User: The target is a hemerythrin-like domain-containing protein from Actinomycetes.

Target sequence: MSIDPPESLAISEARLLHRVHRVATSLLADAAQRDTVPSAALAELRDFLVAGLLHYHESEENMLWPQLITAAPAGGTGLIELSAEHDDLEAALDTLDAVALRGGEDRTELVMAATVVRDLVDTHLEHGETLLFPALAAHVSDAAWTEFSRSVIASAPPVGAHLGLGFFEQAGTPAELAVITANLPQSALQLIPAMRERARATLNSLQANDQR

Starting binder: MSRRRRRRVSRRFFIDPLLEAAEALGVDLEEARRLAREAFRLSDRTGRIDEALYRKVRRAIKEAFERHEEEERRR

Predicted starting complex, target first:
């Protein structure tokens, strides 16, 4: 019996990104409930999630869905469903983005908006793992995925980039991180030490007293 | 940074392959193609279209798939 083939680059990186999104959306919903967490740290995490999720959804629809449809036309209905879920998530993200964080004590609006985003993300990622991952494994070569990943990174808004690094470093193995690092432009590589330090400070504030 | 910066999105690359795929499966796309032609007529030089029009086109395609599946169940 031969050993199983290694997981495709698309699957391993998409799975890592899904771990990051699950952890980050859960962290915002949980941290928002704790009065001891500074509003500034909550705002950083909220801004990272809003910018990052909106960017990734647009990137998927512009750069990934087309090649999947071309390779497997019968899979189009599944991608339509995932895109409809993007619409719901984007409406929830717009609501979350609009929450005022002026240092007031009342965090009811933030908790409600963050919880909606977390729940929608959890459902969406499960559907993606069922509907999208088989297509990624079957139709997206490592070279095509690398091109997509580099394009996503090159067009990403800089908002909360330090938190993106922090979550990837918490969720990823050294091998997974090496692949992601290889896709970064030289200017981003130069900023990593400062980004890591800033991420550590913000994540410590968000995760203090986290029992989970 | 404003949500309005996203009003024109580049969806041409997804819509055209999706319409071709649905047609190959026998889906009736008369309404979806009409809406797609309107959205593309209003696109900018880079192929970016208004987000609301993109959603309308995608919704029309989904509804066409749903009608097609219902008809298939009745055969």
């Amino acid at each position: 019996m031969s050993i199983d083939p290694p997981e495709s680059l698309a699957i391993s990186e998409a799975r890592l990104l899904h771990r990051v999104h699950r952890v980050a959306t859960s962290l915002l919903a949980d941290a928002a409930q704790r009065d001891t967490v500074p509003s500034a740290a909550l705002a950083e995490l909220r801004d990272f999630l809003v910018a990052g999720l909106l960017h990734y959804h647009e990137s998927e629809e512009n750069m990934l869905w087309p090649q999947l449809i071309t390779a497997a036309p019968a899979g189009g209905t599944g991608l339509i469903e995932l895109s409809a879920e993007h619409d719901d998530l984007e409406a929830a993200l717009d609501t979350l983005d609009a929450v005022a964080l002026r240092g007031g004590e009342d965090r009811t609006e933030l908790v409600m908006a963050a919880t909606v985003v977390r729940d929608l993300v959890d459902t969406h990622l499960e559907h993606g793992e069922t509907l999208l991952f088989p297509a990624l494994a079957a139709h997206v070569s490592d070279a095509a995925w690398t091109e997509f990943s580099r394009s996503v990174i090159a067009s990403a808004p800089p908002v909360g980039a330090h938190l993106g690094l922090g979550f990837f470093e918490q969720a990823g193995t050294p091998a997974e991180l090496a692949v992601i690092t290889a896709n970064l432009p030289q200017s981003a590589l130069q900023l990593i030490p400062a980004m890591r330090e800033r991420a550590r400070a913000t994540l410590n504030s968000l995760q203090a007293n986290d029992q989970r | 940074m404003s949500r309005r910066r996203r009003r024109r999105v580049s969806r041409r690359f997804f819509i055209d392959p999706l319409l071709e795929a649905a047609e190959a499966l026998g889906v009736d796309l008369e309404e979806a193609r009409r809406l797609a032609r309107e959205a593309f007529r209003l696109s900018d030089r880079t192929g970016r279209i208004d987000e609301a029009l993109y959603r309308k086109v995608r919704r029309a395609i989904k509804e066409a798939f749903e009608r097609h599946e219902e008809e298939e169940r009745r055969r």

All structures and outcomes here are model predictions, untested by experiment. What do the binder edits A21Y and Y54R do?

Expert: The variant ranks worse than the start, which remains the running best. In the starting binder, A21 on helix 1 rests against target P73, while Y54 on helix 3 packs against target E61 and hydrogen-bonds to it. Tyrosine may be too bulky beside the proline, but the variant has no reliable pose in which to check this.

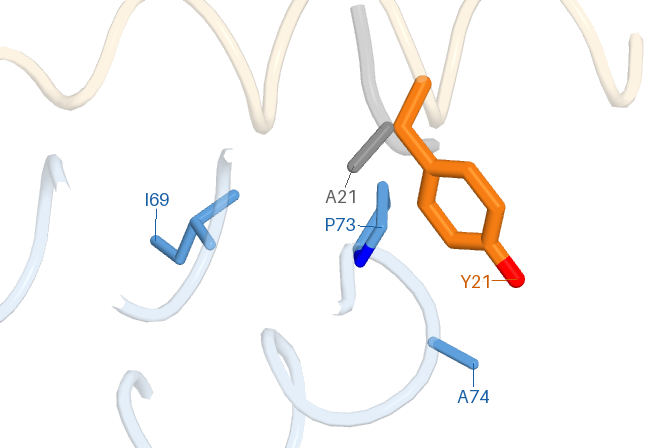
A21Y is shown with the old side chain in gray, the new one in orange, and target I69, P73 and A74 in blue. In every panel, a dashed line is a polar contact in that particular model; the text follows the consensus of the predictions, so the two can differ.

User: What about V9R, R45E and K62F?

Expert: Predicted affinity decreases. Binder V9 only grazes target E58 and binder R45 has no lasting contact, but K62 lies against target I80 and forms a salt bridge with E81. Phenylalanine cannot keep that charge pair, a plausible cost, although the new placement is uncertain.

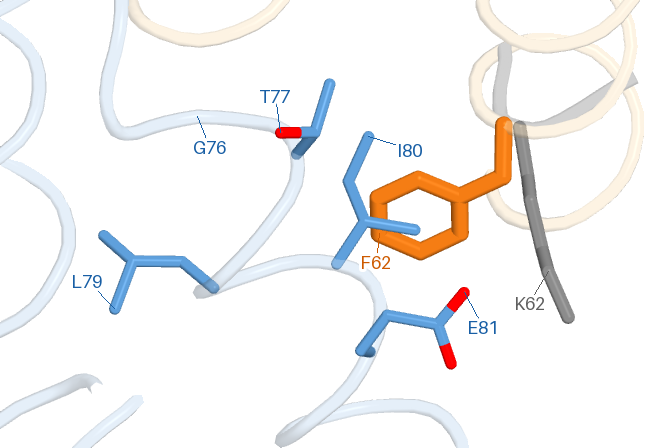
K62F is overlaid on the earlier pose near target T77, I80 and E81.

User: How do F13L, F14I and F65A fare?

Expert: Together they are computed to be unfavorable. Each removes an aromatic ring from the interface: binder F13 covers target P66, F14 meets target W65 and I69, and F65 meets target T77. Smaller side chains may fill these spaces less well, but no dependable structure shows which loss matters.

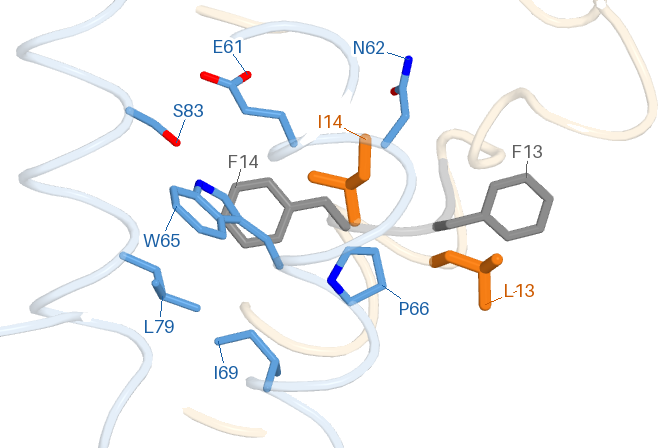
F14I and F13L are superimposed on the earlier pose beside target W65, P66 and I69.

User: And R3Q, F14Y and R58E?

Expert: This variant is predicted to bind more weakly, and its position on the target is unresolved. Binder R3 and R58 originally pair with target D97 and D87, respectively. The edits remove both positive charges, potentially put an acid beside D87, and add a hydroxyl to the ring facing target W65 and I69. Any of these could contribute.

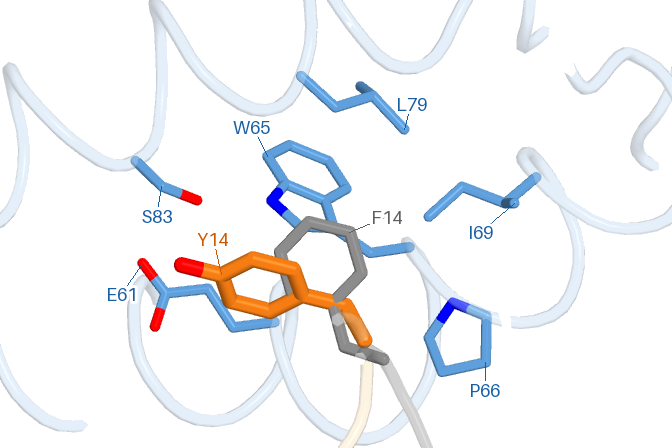
F14Y appears with target E61, W65, I69 and L79.

User: What happens with F14K and A21Y?

Expert: The pair ranks worse, so the start is still the running best. Lysine puts a charge where binder F14 meets the hydrophobic target residues W65 and I69, and tyrosine again adds bulk near target P73. Both look like poor matches, though there is no trustworthy pose to confirm it.

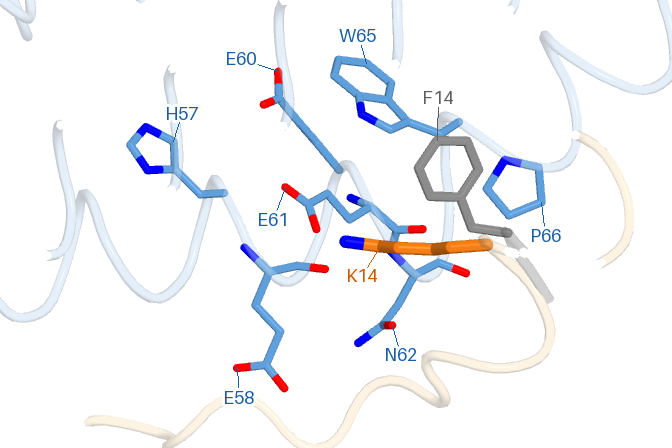
F14K is laid onto the earlier pose near target E61, N62 and W65.

User: What do R11K and A21G do?

Expert: Predicted affinity increases greatly, and this becomes the running best. Binder K11 keeps the salt bridge to target E61, while G21 only brushes target P73, where alanine had packed. The binder shifts, bringing its L25 onto target A74 and taking its R55 away from target D87. Trimming these side chains may let helix 1 settle more comfortably, but neither edit can be credited alone.

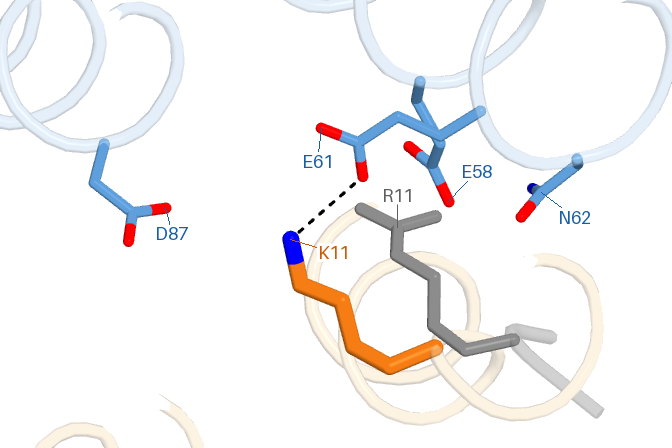
R11K is shown among target E58, E61, N62 and D87.

User: How about F13S, P17D and F65L?

Expert: The variant ranks better, and all three edits carry forward. Binder F13, which lies against target N62 in the shifted pose, becomes a serine with no stable contact. D17 touches target I69 as proline did, and L65 reaches target G76 as well as T77. Binder R58 also gains a hydrogen bond to the backbone of target S83, and K62 meets target T77. Removing a proline may steady helix 1, though that effect is not isolated.

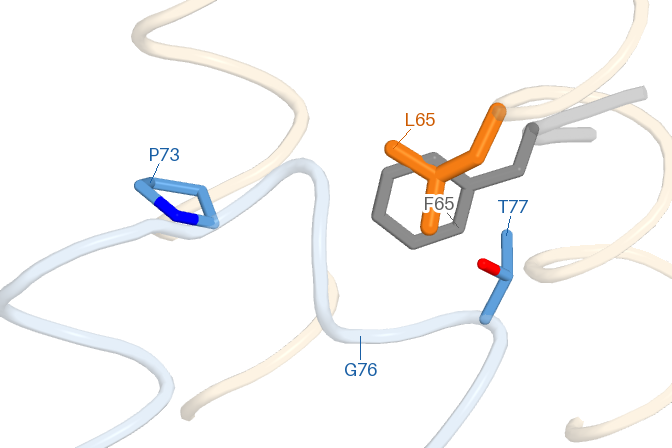
F65L is drawn beside target P73, G76 and T77.

User: What is the effect of S10N, F14G and Y54T?

Expert: Predicted affinity falls sharply, with no well-defined complex. In the running best, binder S10 hydrogen-bonds to target N62, F14 nestles among target W65, I69, L79, I80 and S83, and Y54 now only skims the target. Glycine would empty that largely hydrophobic pocket and could loosen the helix, making F14G the likeliest of the three causes.

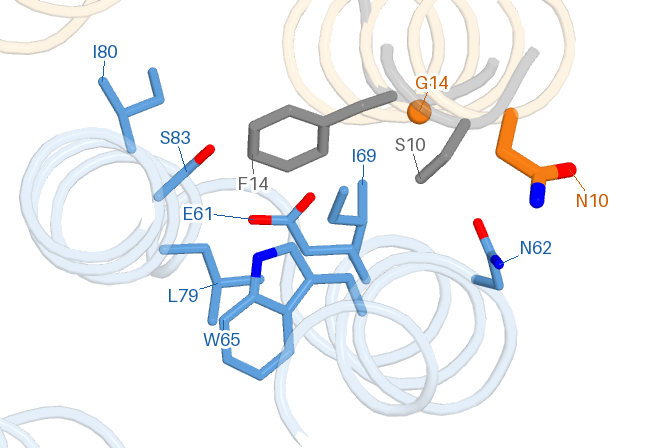
F14G and S10N are overlaid on the earlier pose with target N62, W65, I69 and I80.

User: And L25A, R58L and L65F?

Expert: This combination is predicted to bind more tightly and becomes the running best. Binder A25 gives up leucine's contacts with target P73 and A74, which the restored F65 now covers along with T77. L58 keeps the packing against target I80 but loses arginine's links to S83, A84 and D87. Elsewhere, binder R3 pairs with target E90, and R7 leans on target E58. The edits may cooperate, with alanine making room for the ring.

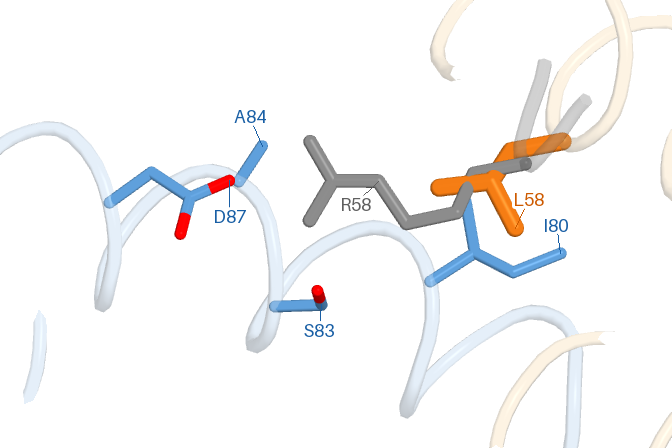
R58L appears with target I80, S83, A84 and D87.

User: What do A25L and L58R give?

Expert: They are computed to be strongly unfavorable. Binder A25, which has no steady contact, grows larger, and the leucine against target I80 becomes charged. L25 might compete with binder F65 for space, but the variant cannot be placed reliably, so the cause stays open.

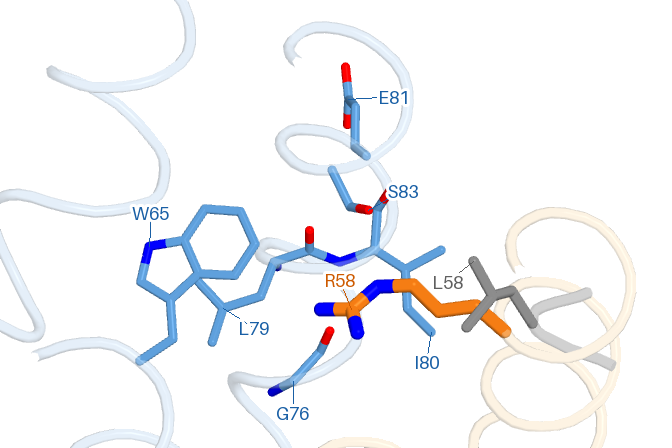
L58R is superimposed on the earlier pose near target L79, I80 and S83.

User: What if R5E accompanies A25L and L58R?

Expert: The ranking is essentially unchanged from the running best, which is kept. Binder L25 regains target P73 and A74, and R58 recovers its hydrogen bonds to target S83 and salt bridge to D87, so both residues can be accommodated. Only R5E separates this variant from the previous one, yet neither side chain at position 5 engages the target steadily. It may ease repulsion in the binder's arginine-rich first helix, but the contacts do not explain the recovery.

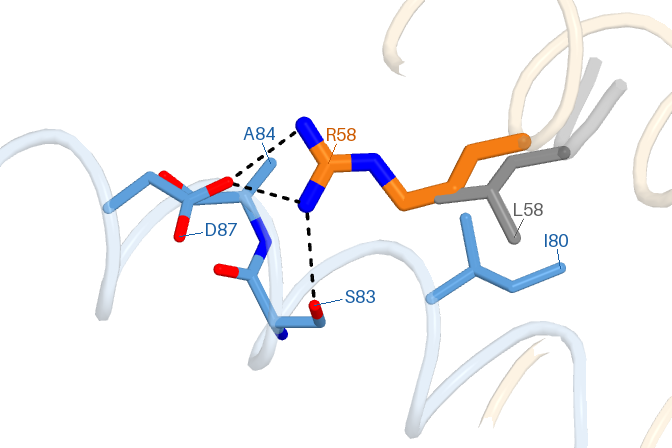
L58R is shown alongside target I80, S83, A84 and D87.

User: How does L58R do with F65L?

Expert: That variant ranks far worse. Binder R58 pairs with target D87, while binder K11 loses the bridge it has to that acid in the running best. L65 keeps target P73 but trades A74 and T77 for I69 and G76, and binder R3 and R7 lose packing on target E90 and E58. The new contacts apparently fail to offset those surrendered.

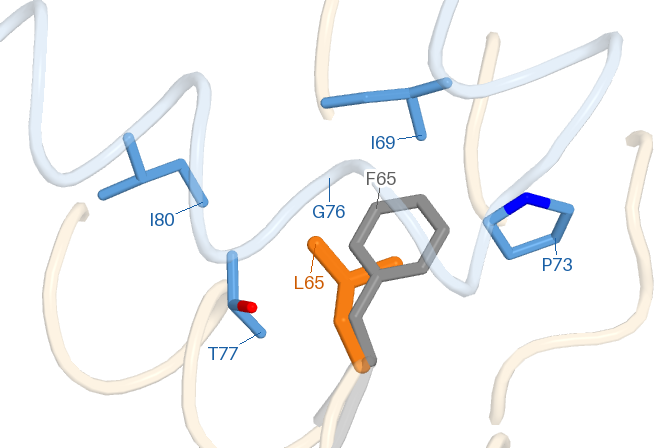
F65L is shown near target I69, P73, G76 and T77, with the old binder laid onto the new pose.

User: And A25L with F65L?

Expert: Binding is predicted to be much weaker. Binder L25 takes over target P73 and A74, leaving L65 on target G76 and T77. Meanwhile, binder R3 and R6 lose their salt bridges to target E90 and E58. The local patch stays covered, so the cost may come from losing the ring's fit or those distant charge pairs.

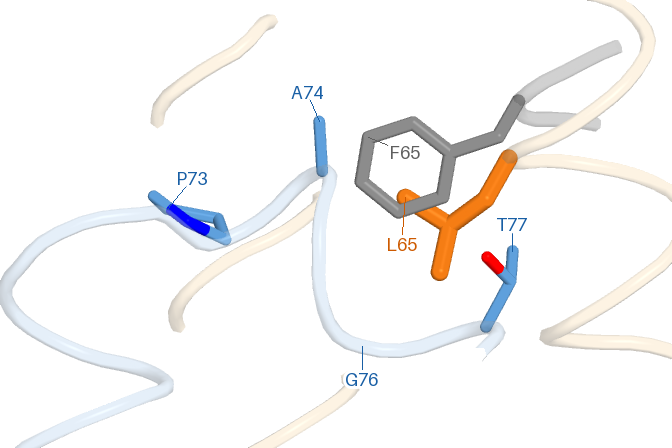
F65L appears beside target P73, A74, G76 and T77.

User: What about L58R and R59E?

Expert: Predicted affinity decreases steeply. Binder R58 again adds bonds to target S83 and D87, while position 59 has no persistent contact before or after. Binder R3 loses its packing on target E90, and D17 leaves target I69. These changes do not clearly explain so large a drop, but extra polar contacts evidently do not guarantee a better rank.

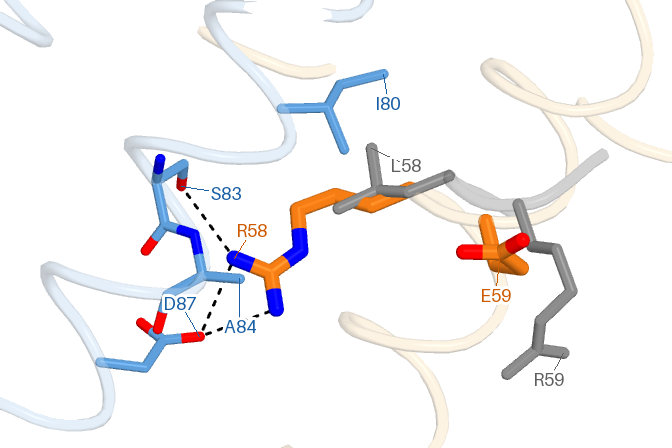
L58R and R59E are drawn with target I80, S83, A84 and D87.

User: How do S10K, L18W and Y54H fare?

Expert: They rank far worse, and no credible pose emerges. Binder S10 had hydrogen-bonded to target N62, L18 had fitted among target I69, G76 and I80, and Y54 had been peripheral. Tryptophan may overfill the leucine's space, and lysine may be too long to replace serine, but their effects cannot be separated.

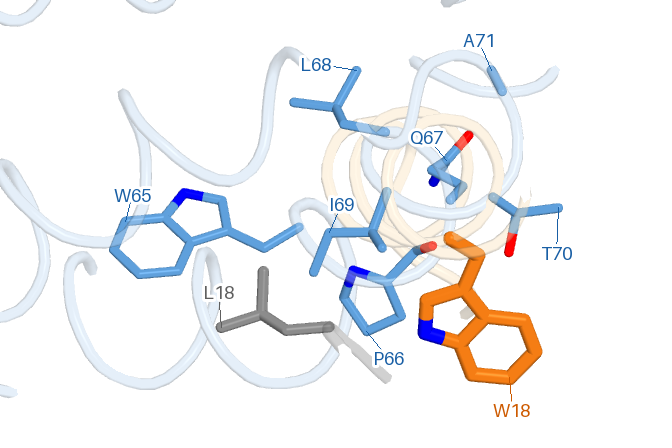
L18W is overlaid on the earlier pose near target W65, P66 and I69.

User: Which design ranks best overall, and what does this target want from a binder?

Expert: The best carries R11K, F13S, P17D, A21G, L25A and R58L, with F65 restored. It ranks far better than the start, and its interface is predicted with confidence.

Its sequence: MSRRRRRRVSKRSFIDDLLEGAEAAGVDLEEARRLAREAFRLSDRTGRIDEALYRKVLRAIKEAFERHEEEERRR

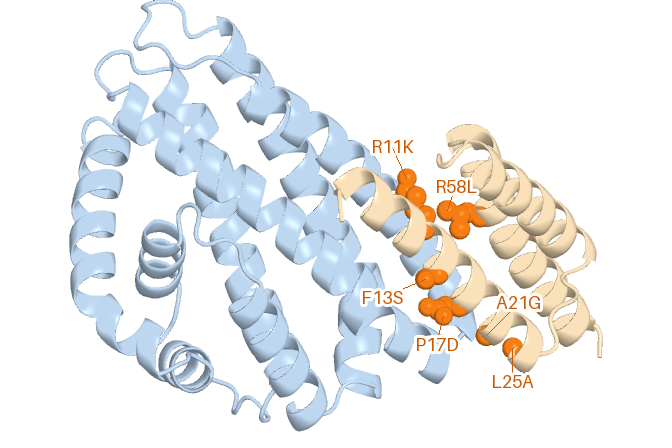
The whole complex shows the target in pale blue and the binder in pale orange, with side chains that differ from the start as orange spheres.

The predictions favor a hydrophobic center. Binder F14 fills the pocket formed by target W65, I69, L79, I80 and S83, with L18 alongside it and L58 and I61 against target I80. Binder F65 covers target P73, A74 and T77, in a design with small residues at 21 and 25.

Around that center, they favor positive side chains facing the target's acids: binder R3 with E90 and D94, R6 with E58, R7 with E61, D87 and E90, and K11 with D87. The small, polar binder S10 supplies a hydrogen bond to target N62.

They argue against replacing F14 or putting large rings at binder positions 18 and 21, although those edits always come with others. Positions 25, 58 and 65 are best chosen together: alanine, leucine and phenylalanine rank well as a set, and reverting any two without a further edit is computed to be very unfavorable.